# Editing a minibinder against the SUKH-3 immunity protein

The target was the SUKH-3 immunity protein from Amycolatopsis.

Target sequence: MAPEGDPAPRTALVEAMARAGIDTGAASWMSPVDSQLLVDRWKQEFGAQRYGTLVAVAPESGSVRDTLRPGVQPSWLAGPAEPVFVLFGEYAQTGLLVCGWPFLASNLTPLARADGNGFVATTRDWTGALVVDVEGDVLEVEAWGVFVSGAR

Starting binder: MKELLELLKEAIEKNGKSDPKPIKIDDKIIYVKASAYKKGENRFSVKMRLAKKVNGELKPLFFLMSAVDGDDEEALEDFVEDVINVVRR

This is the structural model for those sequences.
């Protein structure tokens, strides 16, 4: 029998990525169950939600905020050699997208726009984060830790 | 809780952003901006950006993101409770 209602959130997101020209062959999806276990671990291990969802912004924290126009890669933006975990707005249903930094860095705008509201990227042990917010034609970004060059 | 929930509902109603608003949580003043993006008939991607005022400027603190049905009061309250818990830590 044909599916009833709207496509599953992962299917819709993957189709949006395809329309944006993203080749997901270099990335993989975690199951929603495994994704939730990892998110719960972040919340628990890093001061519950404070570490898993917080940016502790002190003057000496080293966070960088910027506005990115399409096709612009700022020199301060860096990434880890370890896998990157990408949280979209519907991550509870899609699971996390796992990829290398080169894939994420090459696709910041199309990934954020495929979601519509942006994403958060981090590492398994939350050694930094890259927060991406869609604002019209540009992205507003904030990053710290392993996602910032020379400020680690 | 009531003021945060009102901000979230405002963002959902607009399918857009609320203006940043000072919200008192316990003995702290946190500036909160909510945003929403419609994903389906009644489903929204929602987020809250939290900041504090330092020397007259807003400095970002944290950013929470989730997806909810816009008429699911319990889910909206759960999201707001997460925001409150983050501030209290």

All structures and binding outcomes described here were predicted by computation, and none was measured.

## Trial 1: Y37E, M65Q and D82H

Predicted affinity for the Y37E, M65Q and D82H variant fell far below that of the starting design, which remained the current lead. Binder Tyr37 had rested against target Gly116 and Asn117, binder Met65 had grazed the patch around target Phe88 and Phe119, and binder Asp82 had lacked a stable partner. The variant could not be placed reliably on the target, so its contacts were unknown, and no single edit could be blamed.

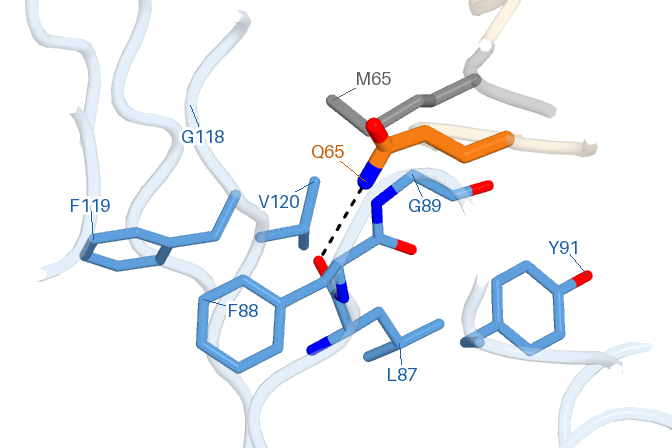
M65Q, with the old side chain in gray, the new one in orange and target residues including Phe88, Gly89 and Phe119 in blue. Dashes in these pictures mark polar contacts in a single prediction; the text follows the consensus of the predictions, so the two can differ.

## Trial 2: S45T, R49E and D82N

With S45T, R49E and D82N, the complex was predicted to form less readily. Binder Arg49 had made salt bridges to target Asp133 and Glu140, whereas glutamate put a negative charge beside Asp133. Binder Thr45 kept a hydrogen bond to target Asn117, and binder Asn82 only brushed the surface. Charge repulsion was a plausible cause, although R49E was not tested alone.

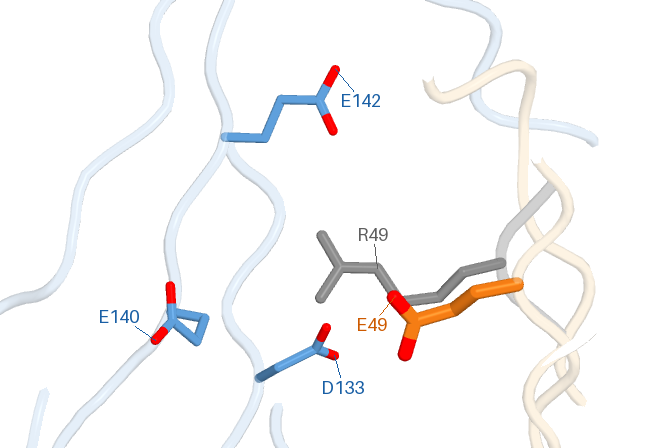
R49E beside target Asp133, Glu140 and Glu142.

## Trial 3: M65R

Modelled binding deteriorated with M65R versus the current lead. Where methionine had made only glancing contacts, arginine hydrogen-bonded to the backbone of target Gly118 and Val132 and leaned on Phe119. Elsewhere, the binder gained contacts with target Arg50 and lost some packing against Glu90. The added bonds may not have repaid the cost of drawing a charged group out of water into a largely nonpolar patch.

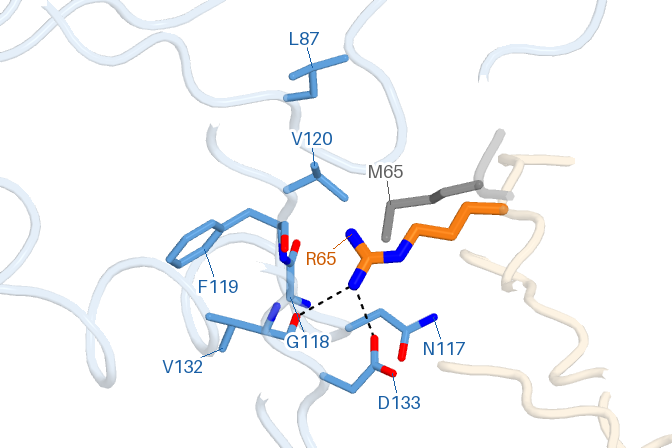
M65R with target Gly118, Phe119 and Val132.

## Trial 4: S45F

In silico, the S45F variant's affinity declined relative to the current lead. Binder Ser45 had hydrogen-bonded to target Asn117. Phenylalanine spread across target Gly89, Glu90 and Asn117 but gave up that bond, suggesting that a bulky nonpolar ring was a poor substitute for a small hydroxyl on this polar surface.

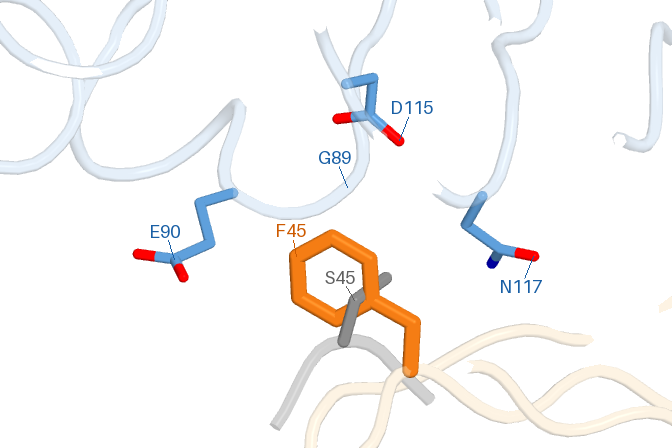
S45F near target Gly89, Glu90 and Asn117.

## Trial 5: F62Q

Predicted affinity for the F62Q variant went down. Binder Phe62 had skimmed target Val55, and glutamine lay just as loosely by target Ala56 and Val57. These faint contacts explained little, though a polar amide may have been ill suited to such nonpolar neighbors.

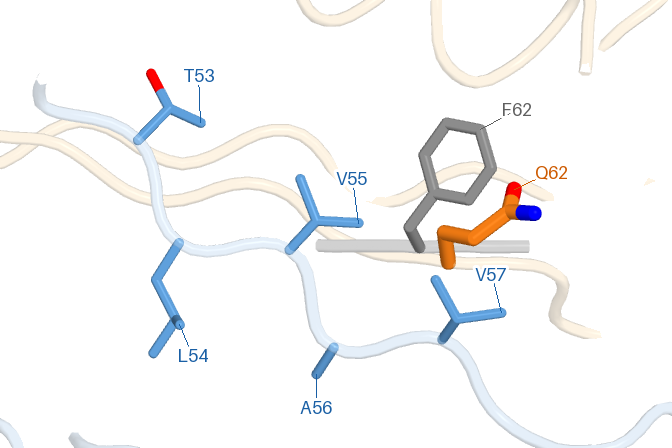
F62Q alongside target Val55, Ala56 and Val57.

## Trial 6: K47L, M65H and D82T

After K47L, M65H and D82T, the complex was expected to form about as readily as before, and the edits were not kept. Replacing binder Lys47 removed its hydrogen bonds to target Asn117 and its salt bridge to Asp133, although binder Lys17 picked up a bridge to that aspartate. Binder His65 settled against target Phe88 and Gly89, bonding to the latter's backbone, while binder Thr82 made little contact. Losses and gains may have cancelled.

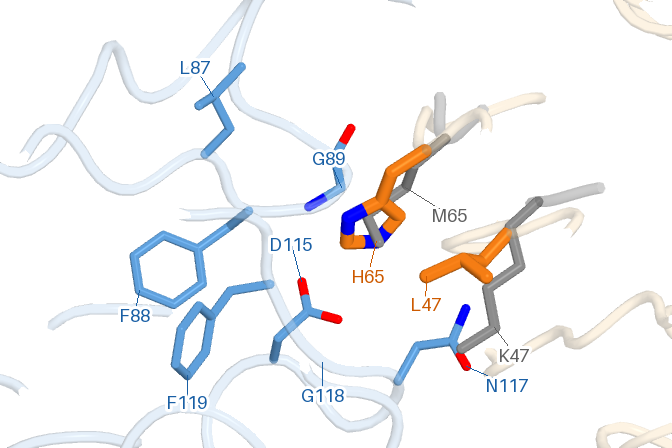
M65H and K47L with target Phe88, Gly89 and Asn117.

## Trial 7: F63E

With F63E, computed binding weakened versus the current lead. The ring of binder Phe63 had covered target Val120 and Val131. Glutamate surrendered that hydrophobic contact and sat close to target Asp133, so lost packing and repulsion between acids probably both contributed.

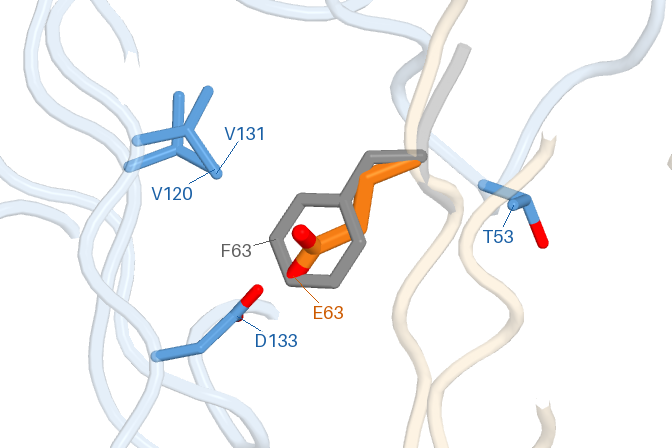
F63E near target Val120, Val131 and Asp133.

## Trial 8: L61R

In silico, the L61R variant's affinity was on par with the current lead, so leucine stayed. Binder Leu61 had hardly reached target Ala56 and Val57. Arginine formed a salt bridge with target Glu60, and its backbone paired with that of target Ala58. Water competes well for charged groups, which might explain why the new bridge brought no clear benefit.

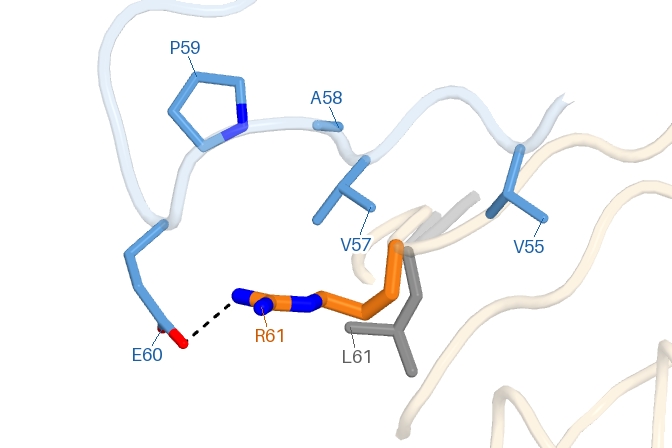
L61R beside target Val57, Ala58 and Glu60.

## Trial 9: D82Y

Predicted affinity for the D82Y variant dropped. Asp82, in the binder's second helix, had held no consistent contact with the target, while tyrosine reached target Val55. The contacts did not explain the decline.

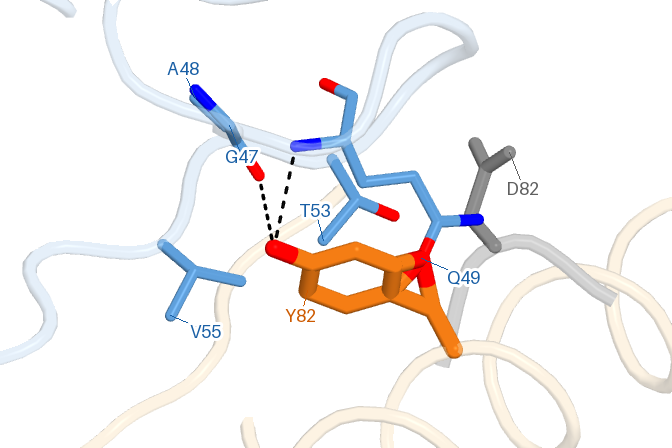
D82Y with target Gln49, Thr53 and Val55.

## Trial 10: F62A

With F62A, the complex was predicted to form far more readily, and this variant became the current lead. Binder Phe62 had only grazed target Val55, whereas alanine fitted against Val57. Farther along the binder's fourth strand, Met65 gained packing and a backbone-to-backbone hydrogen bond with target Leu54. Binder Arg43 also gained a salt bridge to target Asp6, while binder Ala67 lost its contact with target Glu90.

A small side chain probably let the binder and target strands draw together and pair. That reading also fitted F62Q, which had removed the ring but left a long side chain in the way.

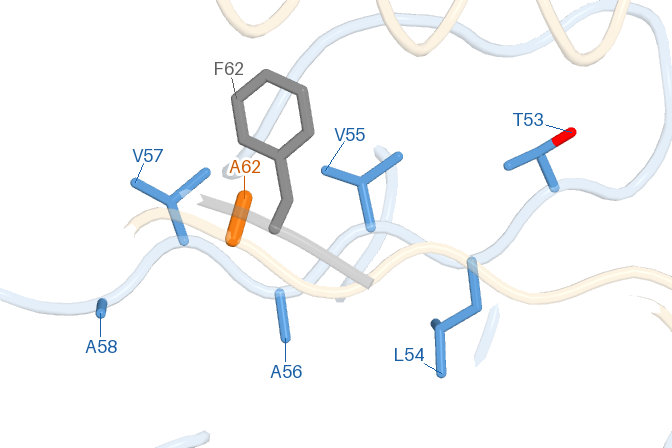
F62A along the target stretch from Thr53 to Ala58.

## Trial 11: F63Y

Modelled binding held steady with F63Y versus the current lead, and the edit was not retained. Like phenylalanine, binder Tyr63 lay over target Val120 and Val131 and paired its backbone with target Ala56. The ring apparently did the same job, while the added hydroxyl found no partner.

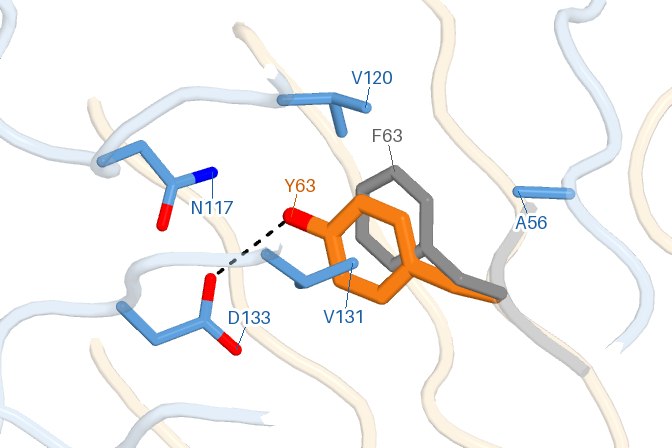
F63Y with target Ala56, Val120 and Val131.

## Trial 12: V46M

The V46M variant's computed affinity declined relative to the current lead. At this position in the binder's third strand, both valine and methionine made only marginal contact with target Asn117. The interface offered no clear explanation.

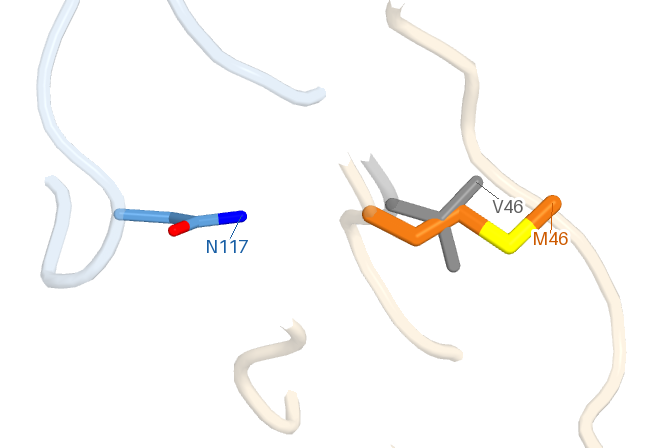
V46M near target Asn117.

## Trial 13: Y37V

Predicted affinity for the Y37V variant stayed about the same, and the current lead kept tyrosine. From the binder's second strand, valine rested against target Gly116 and Asn117 as tyrosine had. This loop contact seemed to need neither an aromatic ring nor a hydroxyl.

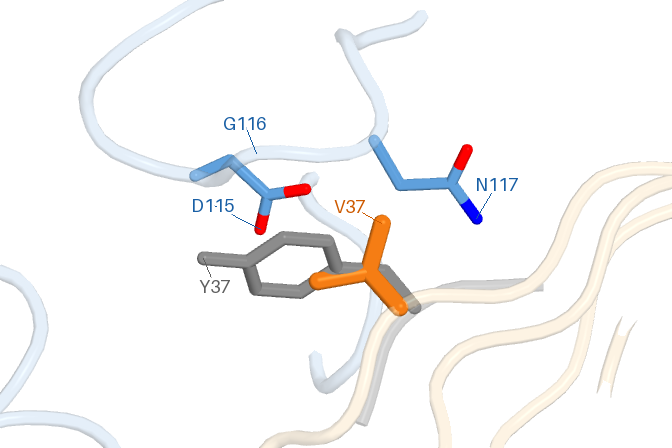
Y37V beside target Asp115, Gly116 and Asn117.

## Trial 14: P60T

After P60T, the complex was expected to form more readily, so the edit joined F62A in the current lead. Binder Pro60 had lain against target Ser63, Arg65 and Glu142. Threonine kept the Glu142 contact and added a hydrogen bond to it, which proline could not donate.

Its neighbors shifted too. Binder Lys59 bonded to the backbone of target Glu60, binder Phe63 traded target Val120 for Glu142, and binder Arg49 met target Arg65 while losing its bridge to Glu140. The gain could have come from the new bond, this wider adjustment, or both.

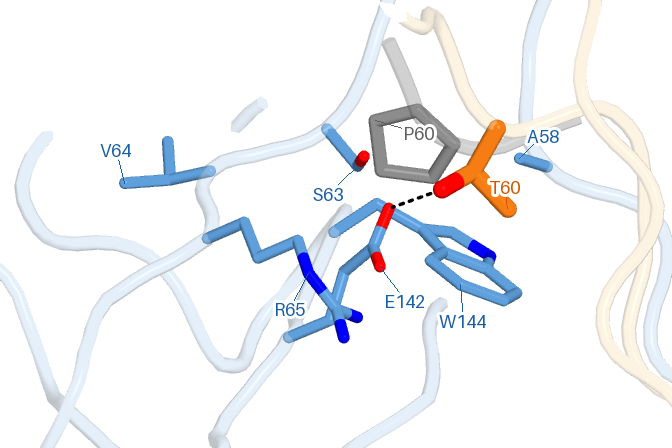
P60T with target Ser63, Arg65 and Glu142.

## Trial 15: G40R

With G40R, computed binding was essentially unchanged, and the current lead stood. Binder Gly40 had brushed target Asp6, while arginine formed a salt bridge with target Glu90. Binder Arg43 and Lys47 gained hydrogen bonds to target Gln93 and Val132, respectively, but binder Glu41 and Arg43 let go of target Asp6. The exchange appeared to be roughly even.

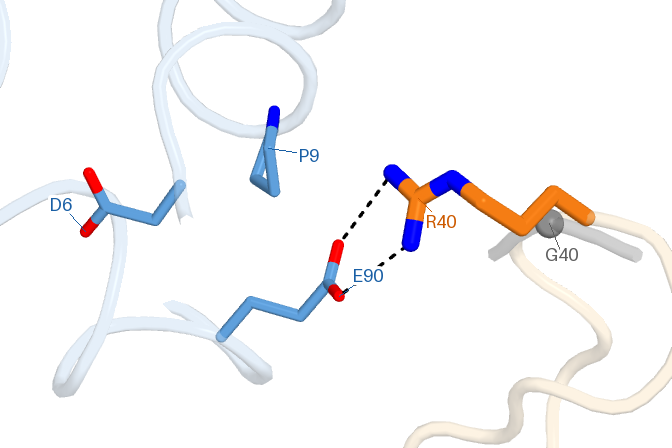
G40R near target Asp6, Pro9 and Glu90.

## Trial 16: A36L, L61M and F79W

In silico, the affinity of the A36L, L61M and F79W variant fell below that of the current lead. Each new residue kept its predecessor's contact: Leu36 grazed target Asn117, Met61 paired with the backbone of target Ala58, and Trp79 leaned on target Thr53. However, binder Ala62 lost its fit against target Val57, and bonds to target Asp6 gave way to others. Added bulk may have shifted the binder, but the edits' effects could not be separated.

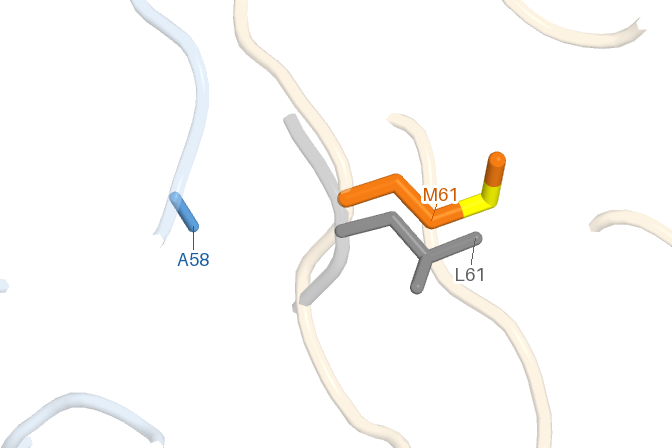
L61M beside target Ala58.

## Trial 17: F63E, A67Y and V86L

Predicted affinity for the F63E, A67Y and V86L variant went down sharply. Binder Glu63 kept the backbone bond to target Ala56, but lost the ring's contacts with target Val131, Glu142 and Trp144 and approached the like-charged Asp133. Binder Leu86 lost touch with target Val55. Binder Tyr67 extended over target Pro9, Glu90 and Gln93, while binder Arg43 lost its salt bridges. F63E had been unfavorable alone in an earlier lead, so it probably accounted for part of the drop.

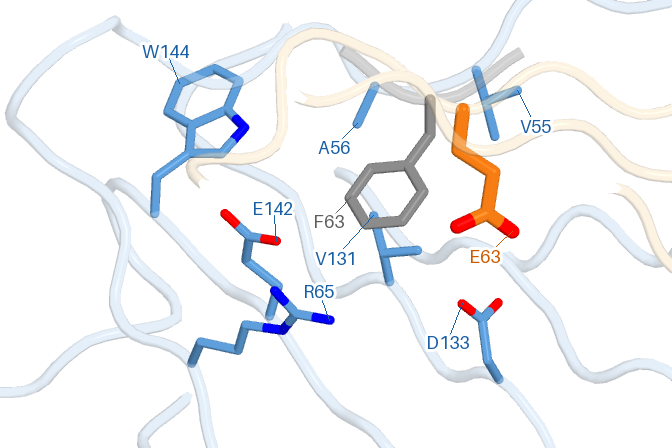
F63E with target Val131, Asp133, Glu142 and Trp144.

## Trial 18: G40R, F63Y and L64V

With G40R, F63Y and L64V, the complex was predicted to form more readily, and all three edits entered the current lead. Binder Arg40 again bridged to target Glu90. Binder Tyr63 kept the ring against target Val131 and Glu142 and now hydrogen-bonded to Arg65 and Glu142. Binder Val64 retained leucine's contact with target Val55 but not with Thr53.

G40R had been neutral alone, as had F63Y before P60T was adopted, and L64V was never isolated. The benefit could therefore have come from valine, from tyrosine in its new setting, or from the combination.

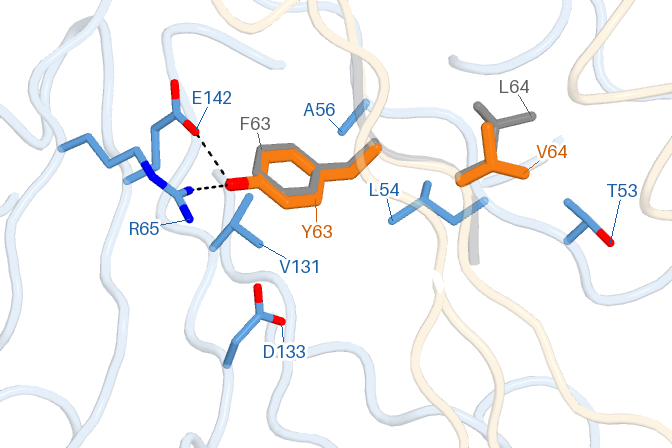
F63Y and L64V with target Thr53, Arg65, Val131 and Glu142.

## The design with G40R, P60T, F62A, F63Y and L64V

The best design overall carried these five edits, and its predicted binding was far better than that of the starting binder.

Final binder: MKELLELLKEAIEKNGKSDPKPIKIDDKIIYVKASAYKKRENRFSVKMRLAKKVNGELKTLAYVMSAVDGDDEEALEDFVEDVINVVRR

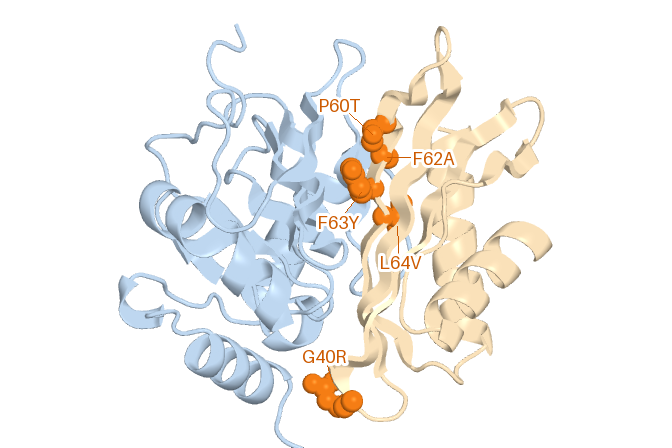
The whole final complex, with the target in pale blue, the binder in pale orange and the side chains that differ from the start as orange spheres.

## What the target wanted from a binder

The predictions favored close backbone pairing of binder residues 61, 63 and 65 with target Ala58, Ala56 and Leu54. Along that binder strand, they preferred a small alanine at 62, the clearest single gain, and a hydrogen-bonding threonine at 60, facing target Glu142. Binder position 63 called for an aromatic ring over target Val131. In the final model, binder Val64 met target Val55, and the uncharged binder Met65 nestled among target Leu54, Leu87, Phe88 and Val120.

Around this core, the favored design matched the target's acids with basic side chains: binder Arg40 and Arg43 with target Glu90, binder Lys39 with target Asp115, binder Lys47 with target Asp133, and binder Arg49 with target Glu142. A small polar residue at binder position 45 suited target Asn117.

On the binder, the predictions argued against glutamate at 63 and probably 49, both near target Asp133, and against arginine at 65, long side chains at 62, phenylalanine at 45, methionine at 46 and tyrosine at 82. Overall, they favored a close fit between the strands over simply adding side-chain contacts.